# Side-chain swaps in a nanobody designed against a Rhodococcus DUF1579 protein

The target was a DUF1579 domain-containing protein from an unclassified Rhodococcus.

Target sequence: MNALGPLLPILGTWNTNGRVVGDGVTVVGTDTYRRLPGESWIAHDVDVVMGTDHVVAHELIGGEHSSGGWAMYAFDSAAQPTLMRLTLQDDATLLLEGDGVRSRLDLRAGTGRMRAEWERVDDGAWAPWMTLTFDRIV

Starting nanobody, numbered sequentially along the chain: EVQLVESGGGLVQAGGSLRLSCAASGSTVSGVSVGWYRQAPGKQRVVVASINRDGIITYSNSVKGRFTISRDNAKNTVYLQMNSLKPEDTAVYYCWLLRSLKFLYWGQGTQVTVSS

Co-folded model of the target and the binder:
Amino acid sequence: MNALGPLLPILGTWNTNGRVVGDGVTVVGTDTYRRLPGESWIAHDVDVVMGTDHVVAHELIGGEHSSGGWAMYAFDSAAQPTLMRLTLQDDATLLLEGDGVRSRLDLRAGTGRMRAEWERVDDGAWAPWMTLTFDRIV
Amino acid sequence: EVQLVESGGGLVQAGGSLRLSCAASGSTVSGVSVGWYRQAPGKQRVVVASINRDGIITYSNSVKGRFTISRDNAKNTVYLQMNSLKPEDTAVYYCWLLRSLKFLYWGQGTQVTVSS
Repeated sequence: MNALGPLLPILGTWNTNGRVVGDGVTVVGTDTYRRLPGESWIAHDVDVVMGTDHVVAHELIGGEHSSGGWAMYAFDSAAQPTLMRLTLQDDATLLLEGDGVRSRLDLRAGTGRMRAEWERVDDGAWAPWMTLTFDRIV
Repeated sequence: EVQLVESGGGLVQAGGSLRLSCAASGSTVSGVSVGWYRQAPGKQRVVVASINRDGIITYSNSVKGRFTISRDNAKNTVYLQMNSLKPEDTAVYYCWLLRSLKFLYWGQGTQVTVSS
């Protein structure tokens, strides 16, 4: 069981702004991270508009991934949650990866700011797909 | 594993019509966001039409009134009806499916060529 200590800087509610690489589709809304009772899990709620598409997602981050690091379970309209692996790359960068996508989250992209660089597998190679900036509200 | 297979492309004269199909497996097409984008030679991909998870449909200005997106949940298939086609519509058309902000899938694409 991994301690949540390295993840505590992500806690809070964040204004989300970003773009899909290439076509410039915008991503605007909020991301909220809060501790669950029992202190082993963080709930992550996504509430954004991507272009004109309203995206709401619920994720749990914590526990232990079988390959090391923390687990992230995404709960959406699929019958089974999608499992991703979250690891600490250094003292300021988290890597989330699985299911053909990955994100590097820079926890210190500025005062009260995080930045995510998302990539996805395209024709057997990693390609940039979206960039998000998170500005803390609370 | 989510897979999307596009079909229905081809060569058509300006003013004509085509119906594209996107058969999905590994995910339902209901309760998710689905849509179409296209990529013309040497150009960046452009979103054409979408149906969000709440069933709200959106079109780009360039296709509004000419294209109709739909989905058939029983057949697990997404459609794009393309009417009044113009040479500018020439592109590879890709179906996409987004389960959340991060789980985006698309297929191999189907070529649409509109001759003048």

All structures and effects on binding were computed from structure predictions, and none was measured.

## CDR3 positions 101 and 104

Round 1 combined L101R and L104Y, which were expected to enhance affinity greatly. Binder Leu101 had rested on a hydrophobic surface formed by target Val27, Val48, Met50 and Met130. Arginine kept both methionines, exchanged the valines for target Val46 and Leu132, and formed a salt bridge with target Asp31. Its long stem and charged tip appeared to suit a nonpolar surface bordered by an acid.

Binder Tyr104 kept the leucine's backbone hydrogen bond to target Arg120 and its contact with Trp129, while the larger ring also reached Val20 and Met50. The two contributions were not separated, and the double variant became the parent sequence.

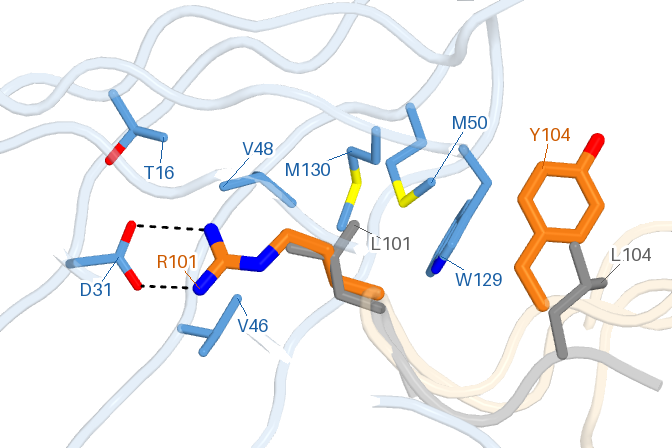
L101R and L104Y near target Asp31, Met50 and Trp129, with old side chains in gray, new ones in orange and target residues in blue. These views use one predicted model apiece and draw its polar contacts as dashes; the description keeps to bonds found in a majority of the models.

In round 2, R101D with Y104L was expected to reduce affinity sharply. The model could not place this variant reliably, so its contacts were unknown. An aspartate in place of binder Arg101 could be repelled by target Asp31, and the return to leucine removed the ring at binder position 104. Neither explanation was tested alone, and the parent sequence was kept.

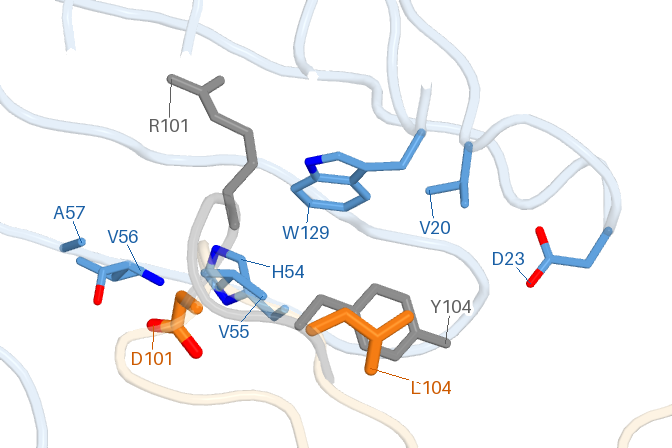
R101D and Y104L, with the variant laid onto the earlier design's pose and target Val20, Asp23 and Trp129 drawn.

Round 3 introduced R101I and Y104P, a pair expected to reduce affinity. Binder Ile101 lay against target Val27, Met50 and Met130, much as the original leucine had, but could not pair with Asp31. Binder Pro104 touched only target Trp129, without the backbone hydrogen bond to Arg120. Nonpolar packing apparently did not replace these polar links, and the pair was dropped.

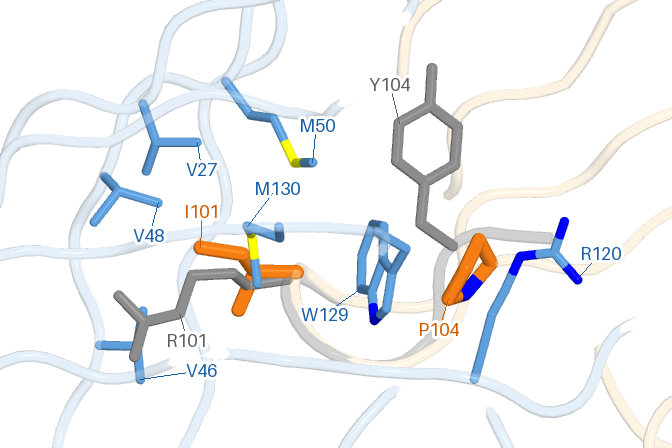
R101I and Y104P beside target Val27, Met50, Arg120 and Trp129.

## Contacts across the three CDRs

The round 4 swaps, I56S in CDR2 and K102L in CDR3, were together expected to enhance affinity. Binder position 56 had no consistent target contact with either side chain. Binder Leu102 gave up the lysine's salt bridge with target Glu59 but still packed against Met84 and Trp118, a hydrophobic pair that plausibly suited an uncharged residue. Binder Asn52 also gained hydrogen bonds to target Thr52. The benefit could not be assigned to either swap, and both entered the parent sequence.

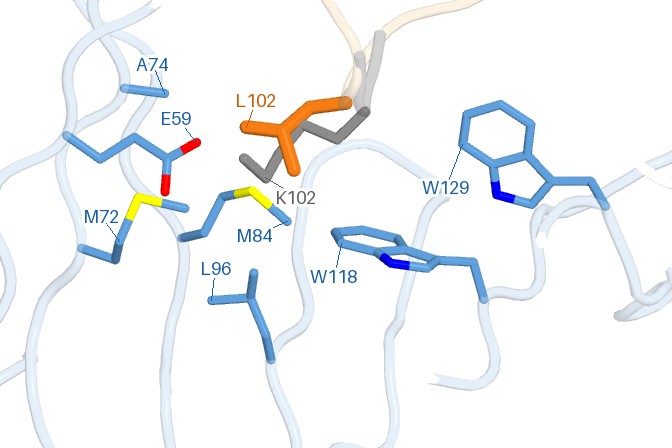
K102L with target Glu59, Met84 and Trp118.

For R99S and F103Y in round 5, the expectation was a large reduction in affinity. No dependable bound arrangement emerged. In the parent sequence, binder Arg99 formed a salt bridge with target Asp76 and a hydrogen bond with Thr82, a combination that a short, neutral serine could not reproduce. Tyrosine added a hydroxyl to binder Phe103, which had lain against target Thr82 and Asp99. Either change could have contributed, and neither was kept.

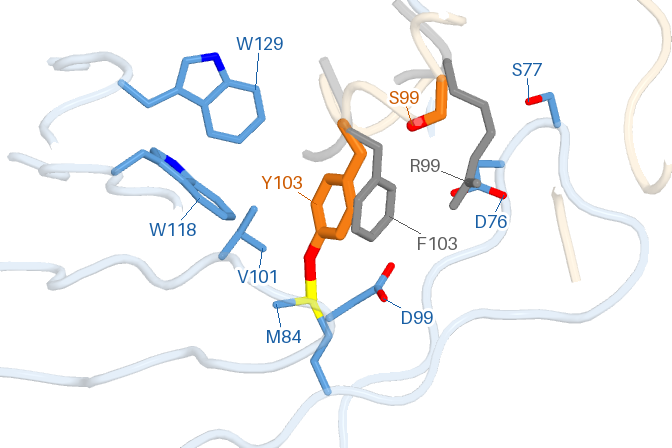
R99S and F103Y near target Asp76, Met84 and Asp99.

Round 6 tested S33A alone, and this CDR1 swap was expected to enhance affinity. Both serine and alanine packed against target Asp53, so the contacts did not explain the gain. The serine had hydrogen-bonded to that aspartate in the starting design but no longer did so in the parent sequence, which may have made its hydroxyl dispensable. Ala33 was carried forward.

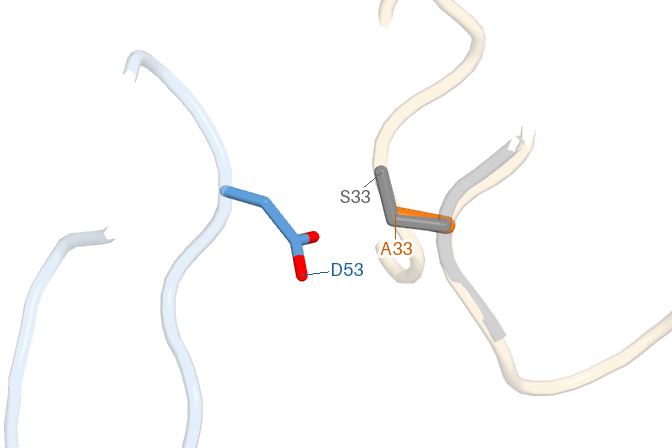
S33A next to target Asp53.

## The aromatic stretch of CDR3 and its neighbors

In round 7, F103K and Y105E were expected to reduce affinity substantially. Binder Lys103 replaced the ring's packing with a hydrogen bond to target Thr82 and a salt bridge to target Asp99. Binder position 105 stayed peripheral, with glutamate only grazing target Arg120. Elsewhere, binder Arg101 gained a salt bridge with target Glu59, but binder Arg99 lost its own with target Asp76. New charge pairs thus did not guarantee a better predicted interface, and the parent sequence stood.

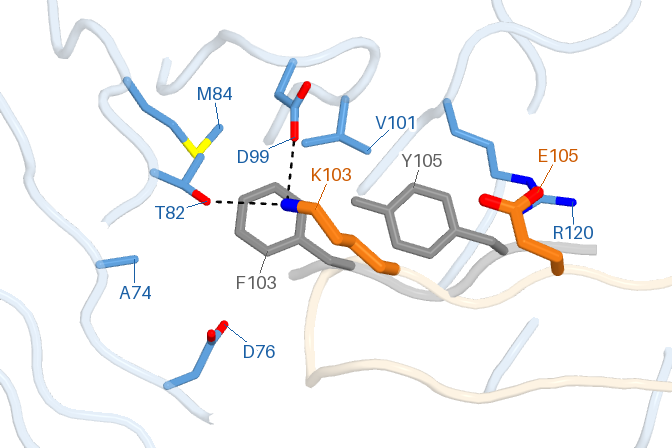
F103K and Y105E with target Thr82, Asp99 and Arg120.

Round 8 paired S100Y with Y104V and was also expected to reduce affinity greatly. Binder Ser100 had hydrogen-bonded to target Asp76. Tyrosine instead bonded to target Glu59 and spread over Ala57, Ala74 and Asp76. Binder Val104 retained target Trp129 but lost Val20 and the backbone bond to Arg120, while binder Arg101 left target Met50 and Met130. The added bulk at one position and the loss at the other may have shifted the loop. Both swaps were discarded.

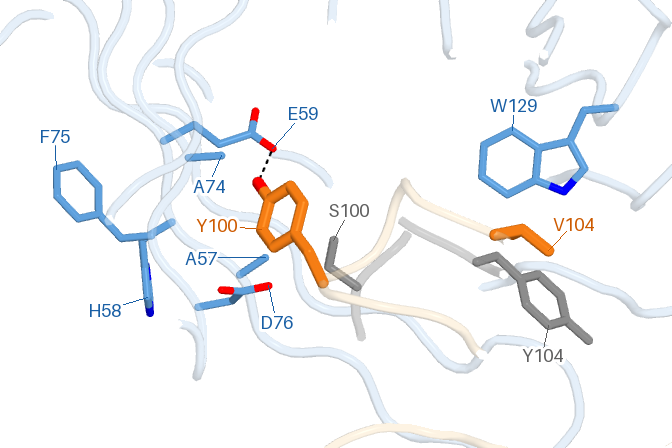
S100Y and Y104V near target Ala57, Glu59, Asp76 and Trp129.

A large reduction in affinity was expected from F103T, the single swap of round 9. Where phenylalanine had packed against target Thr82 and Asp99, threonine only brushed these residues and Asp76. Binder Arg101 also switched its salt bridge from target Asp31 to Glu59 and lost Met130 and Leu132. The ring therefore seemed to help seat the surrounding loop as well as fill its own site. Phe103 was retained.

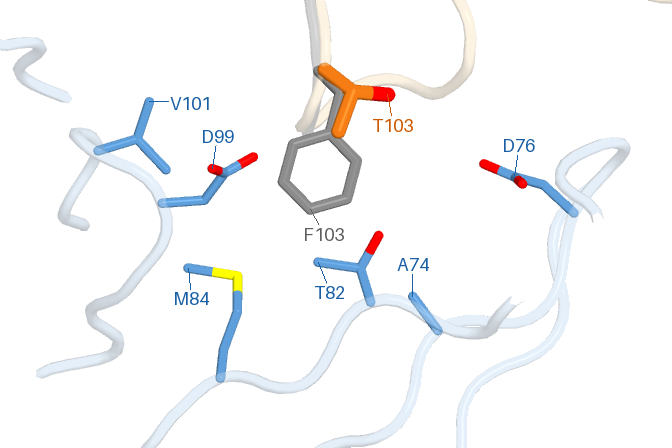
F103T beside target Asp76, Thr82 and Asp99.

Round 10 brought L102F and Y104S, which were expected to reduce affinity markedly. Binder Phe102 kept target Trp118 but traded Met84 for Met130. Binder Ser104 hydrogen-bonded to target Arg120 yet no longer covered Val20 or Trp129. Every variant that replaced Tyr104 had fared worse, consistent with a preference for its ring, although each carried a second swap. The parent sequence was unchanged.

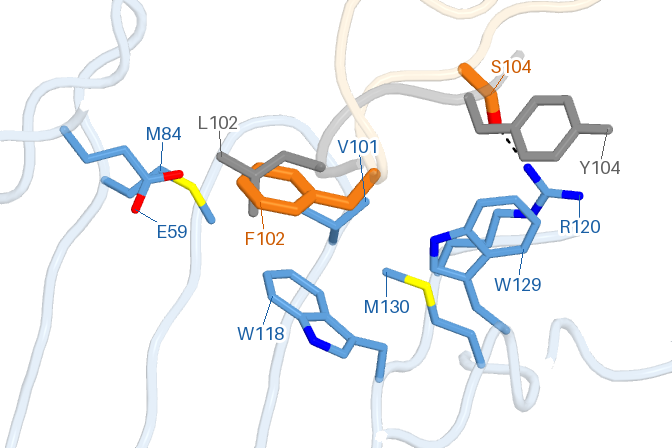
L102F and Y104S with target Met84, Trp118, Arg120 and Trp129.

## Around target Met50, Asp53 and Asp76

With R53K and L98E in round 11, affinity was expected to be greatly reduced. The model again found no convincing placement. Binder Arg53, in CDR2, had made a salt bridge and a backbone hydrogen bond with target Asp53, and had also bonded to the backbone of target His54. Lysine preserved the charge but offered fewer hydrogen-bond donors. Glutamate put a charge where binder Leu98 had touched the nonpolar target Met50. Both were plausible liabilities, and neither swap was adopted.

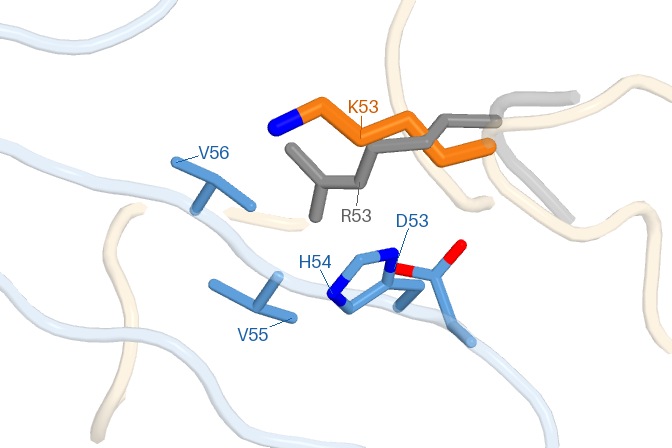
R53K, with the variant laid onto the earlier design's pose, near target Asp53 and His54.

Round 12 combined V32K and R99I, with a steep reduction in affinity expected. Binder position 32 made only glancing contact with target Ser77 before and after. Binder Ile99 still touched target Asp76 but lacked the arginine's salt bridge, its hydrogen bond to Thr82 and its contact with Ala78. As in round 5, this was consistent with a need for a long, basic side chain, though neither round isolated it. The pair was set aside.

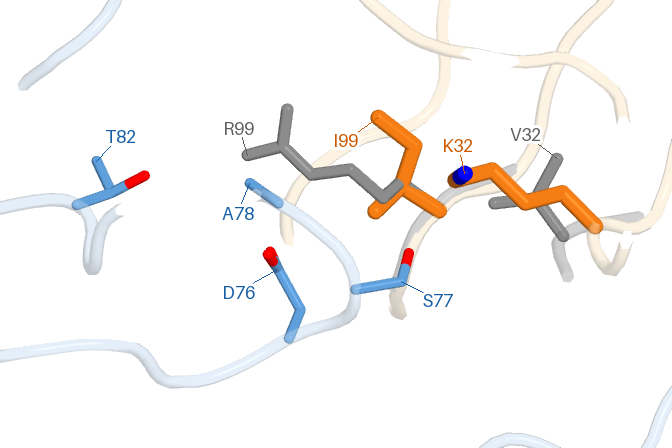
V32K and R99I with target Asp76, Ser77, Ala78 and Thr82.

L98F and R101Y, in round 13, were expected to reduce affinity by a wide margin. Binder Phe98 met target Met50 as the leucine had. Binder Tyr101 touched target Val46, Val48 and Leu132 but left both methionines, and it offered Asp31 a neutral hydrogen bond in place of a salt bridge. Binder Leu102 also lost target Met84. A rigid ring may have matched this site less well than a flexible cation, although L98F could have shared the cost. The parent sequence was retained.

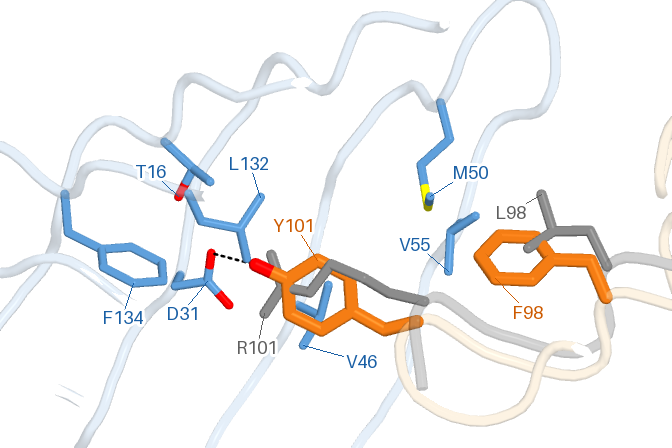
L98F and R101Y near target Asp31, Val46, Met50 and Leu132.

## The target's Thr82 and Thr52 sites

In round 14, F103M alone was expected to reduce affinity strongly. Methionine kept the contact with target Thr82 but not with Asp99, and neighboring binder Leu102 lost target Met84. Taken with F103T, this suggested that the site needed the broad, flat shape of phenylalanine and that hydrophobicity was not enough. The swap was not kept.

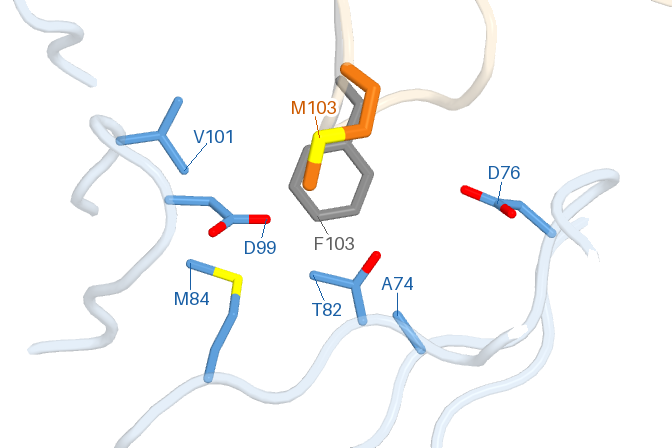
F103M with target Thr82, Met84 and Asp99.

Round 15 tested T58P in CDR2, which was expected to leave affinity essentially unchanged. Proline packed against target Thr52, which the threonine had only skimmed, and binder Leu98 gained a contact with target Val55. These additions brought no clear predicted benefit, so the parent sequence stayed as it was.

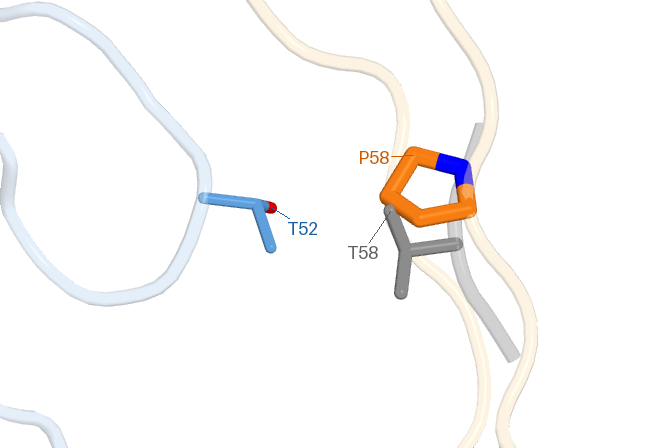
T58P beside target Thr52.

## The resulting interface

The best design was the one from round 6, carrying S33A, I56S, L101R, K102L and L104Y. Its interface was modelled with confidence, and it was expected to have much higher affinity than the starting nanobody.

Final sequence: EVQLVESGGGLVQAGGSLRLSCAASGSTVSGVAVGWYRQAPGKQRVVVASINRDGSITYSNSVKGRFTISRDNAKNTVYLQMNSLKPEDTAVYYCWLLRSRLFYYWGQGTQVTVSS

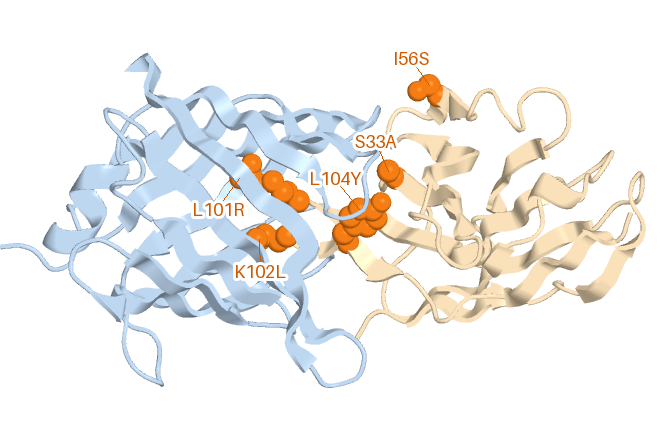
The whole final complex, with the target in pale blue, the binder in pale orange and side chains that differ from the start as orange spheres.

The predictions favored a CDR3 that paired with the target's acids while covering the hydrophobic surface between them. Binder Arg99 and Ser100 engaged target Asp76, and binder Arg101 reached across a nonpolar patch to target Asp31. Binder Leu98 and Leu102 supplied aliphatic packing against target Met50 and the Met84–Trp118 pair, respectively. Aromatic rings were favored at binder position 103, against target Thr82 and Asp99, and at 104, against target Val20 and Trp129, with a backbone bond to Arg120.

Outside CDR3, the favored design had binder Asn52 and Arg53 hydrogen-bonding to target Thr52 and Asp53, with a small alanine at binder position 33. Single swaps supported only Ala33 and Phe103, and showed that position 58 tolerated proline. The other preferences were inferred from paired swaps and modelled contacts.

The predictions argued against replacing the binder's arginines at 53, 99 and 101, placing acids at 98 or 101, adding bulk at 100, or giving up the rings at 103 and 104. They did not favor a new salt bridge or extra packing when it came at the expense of these established contacts.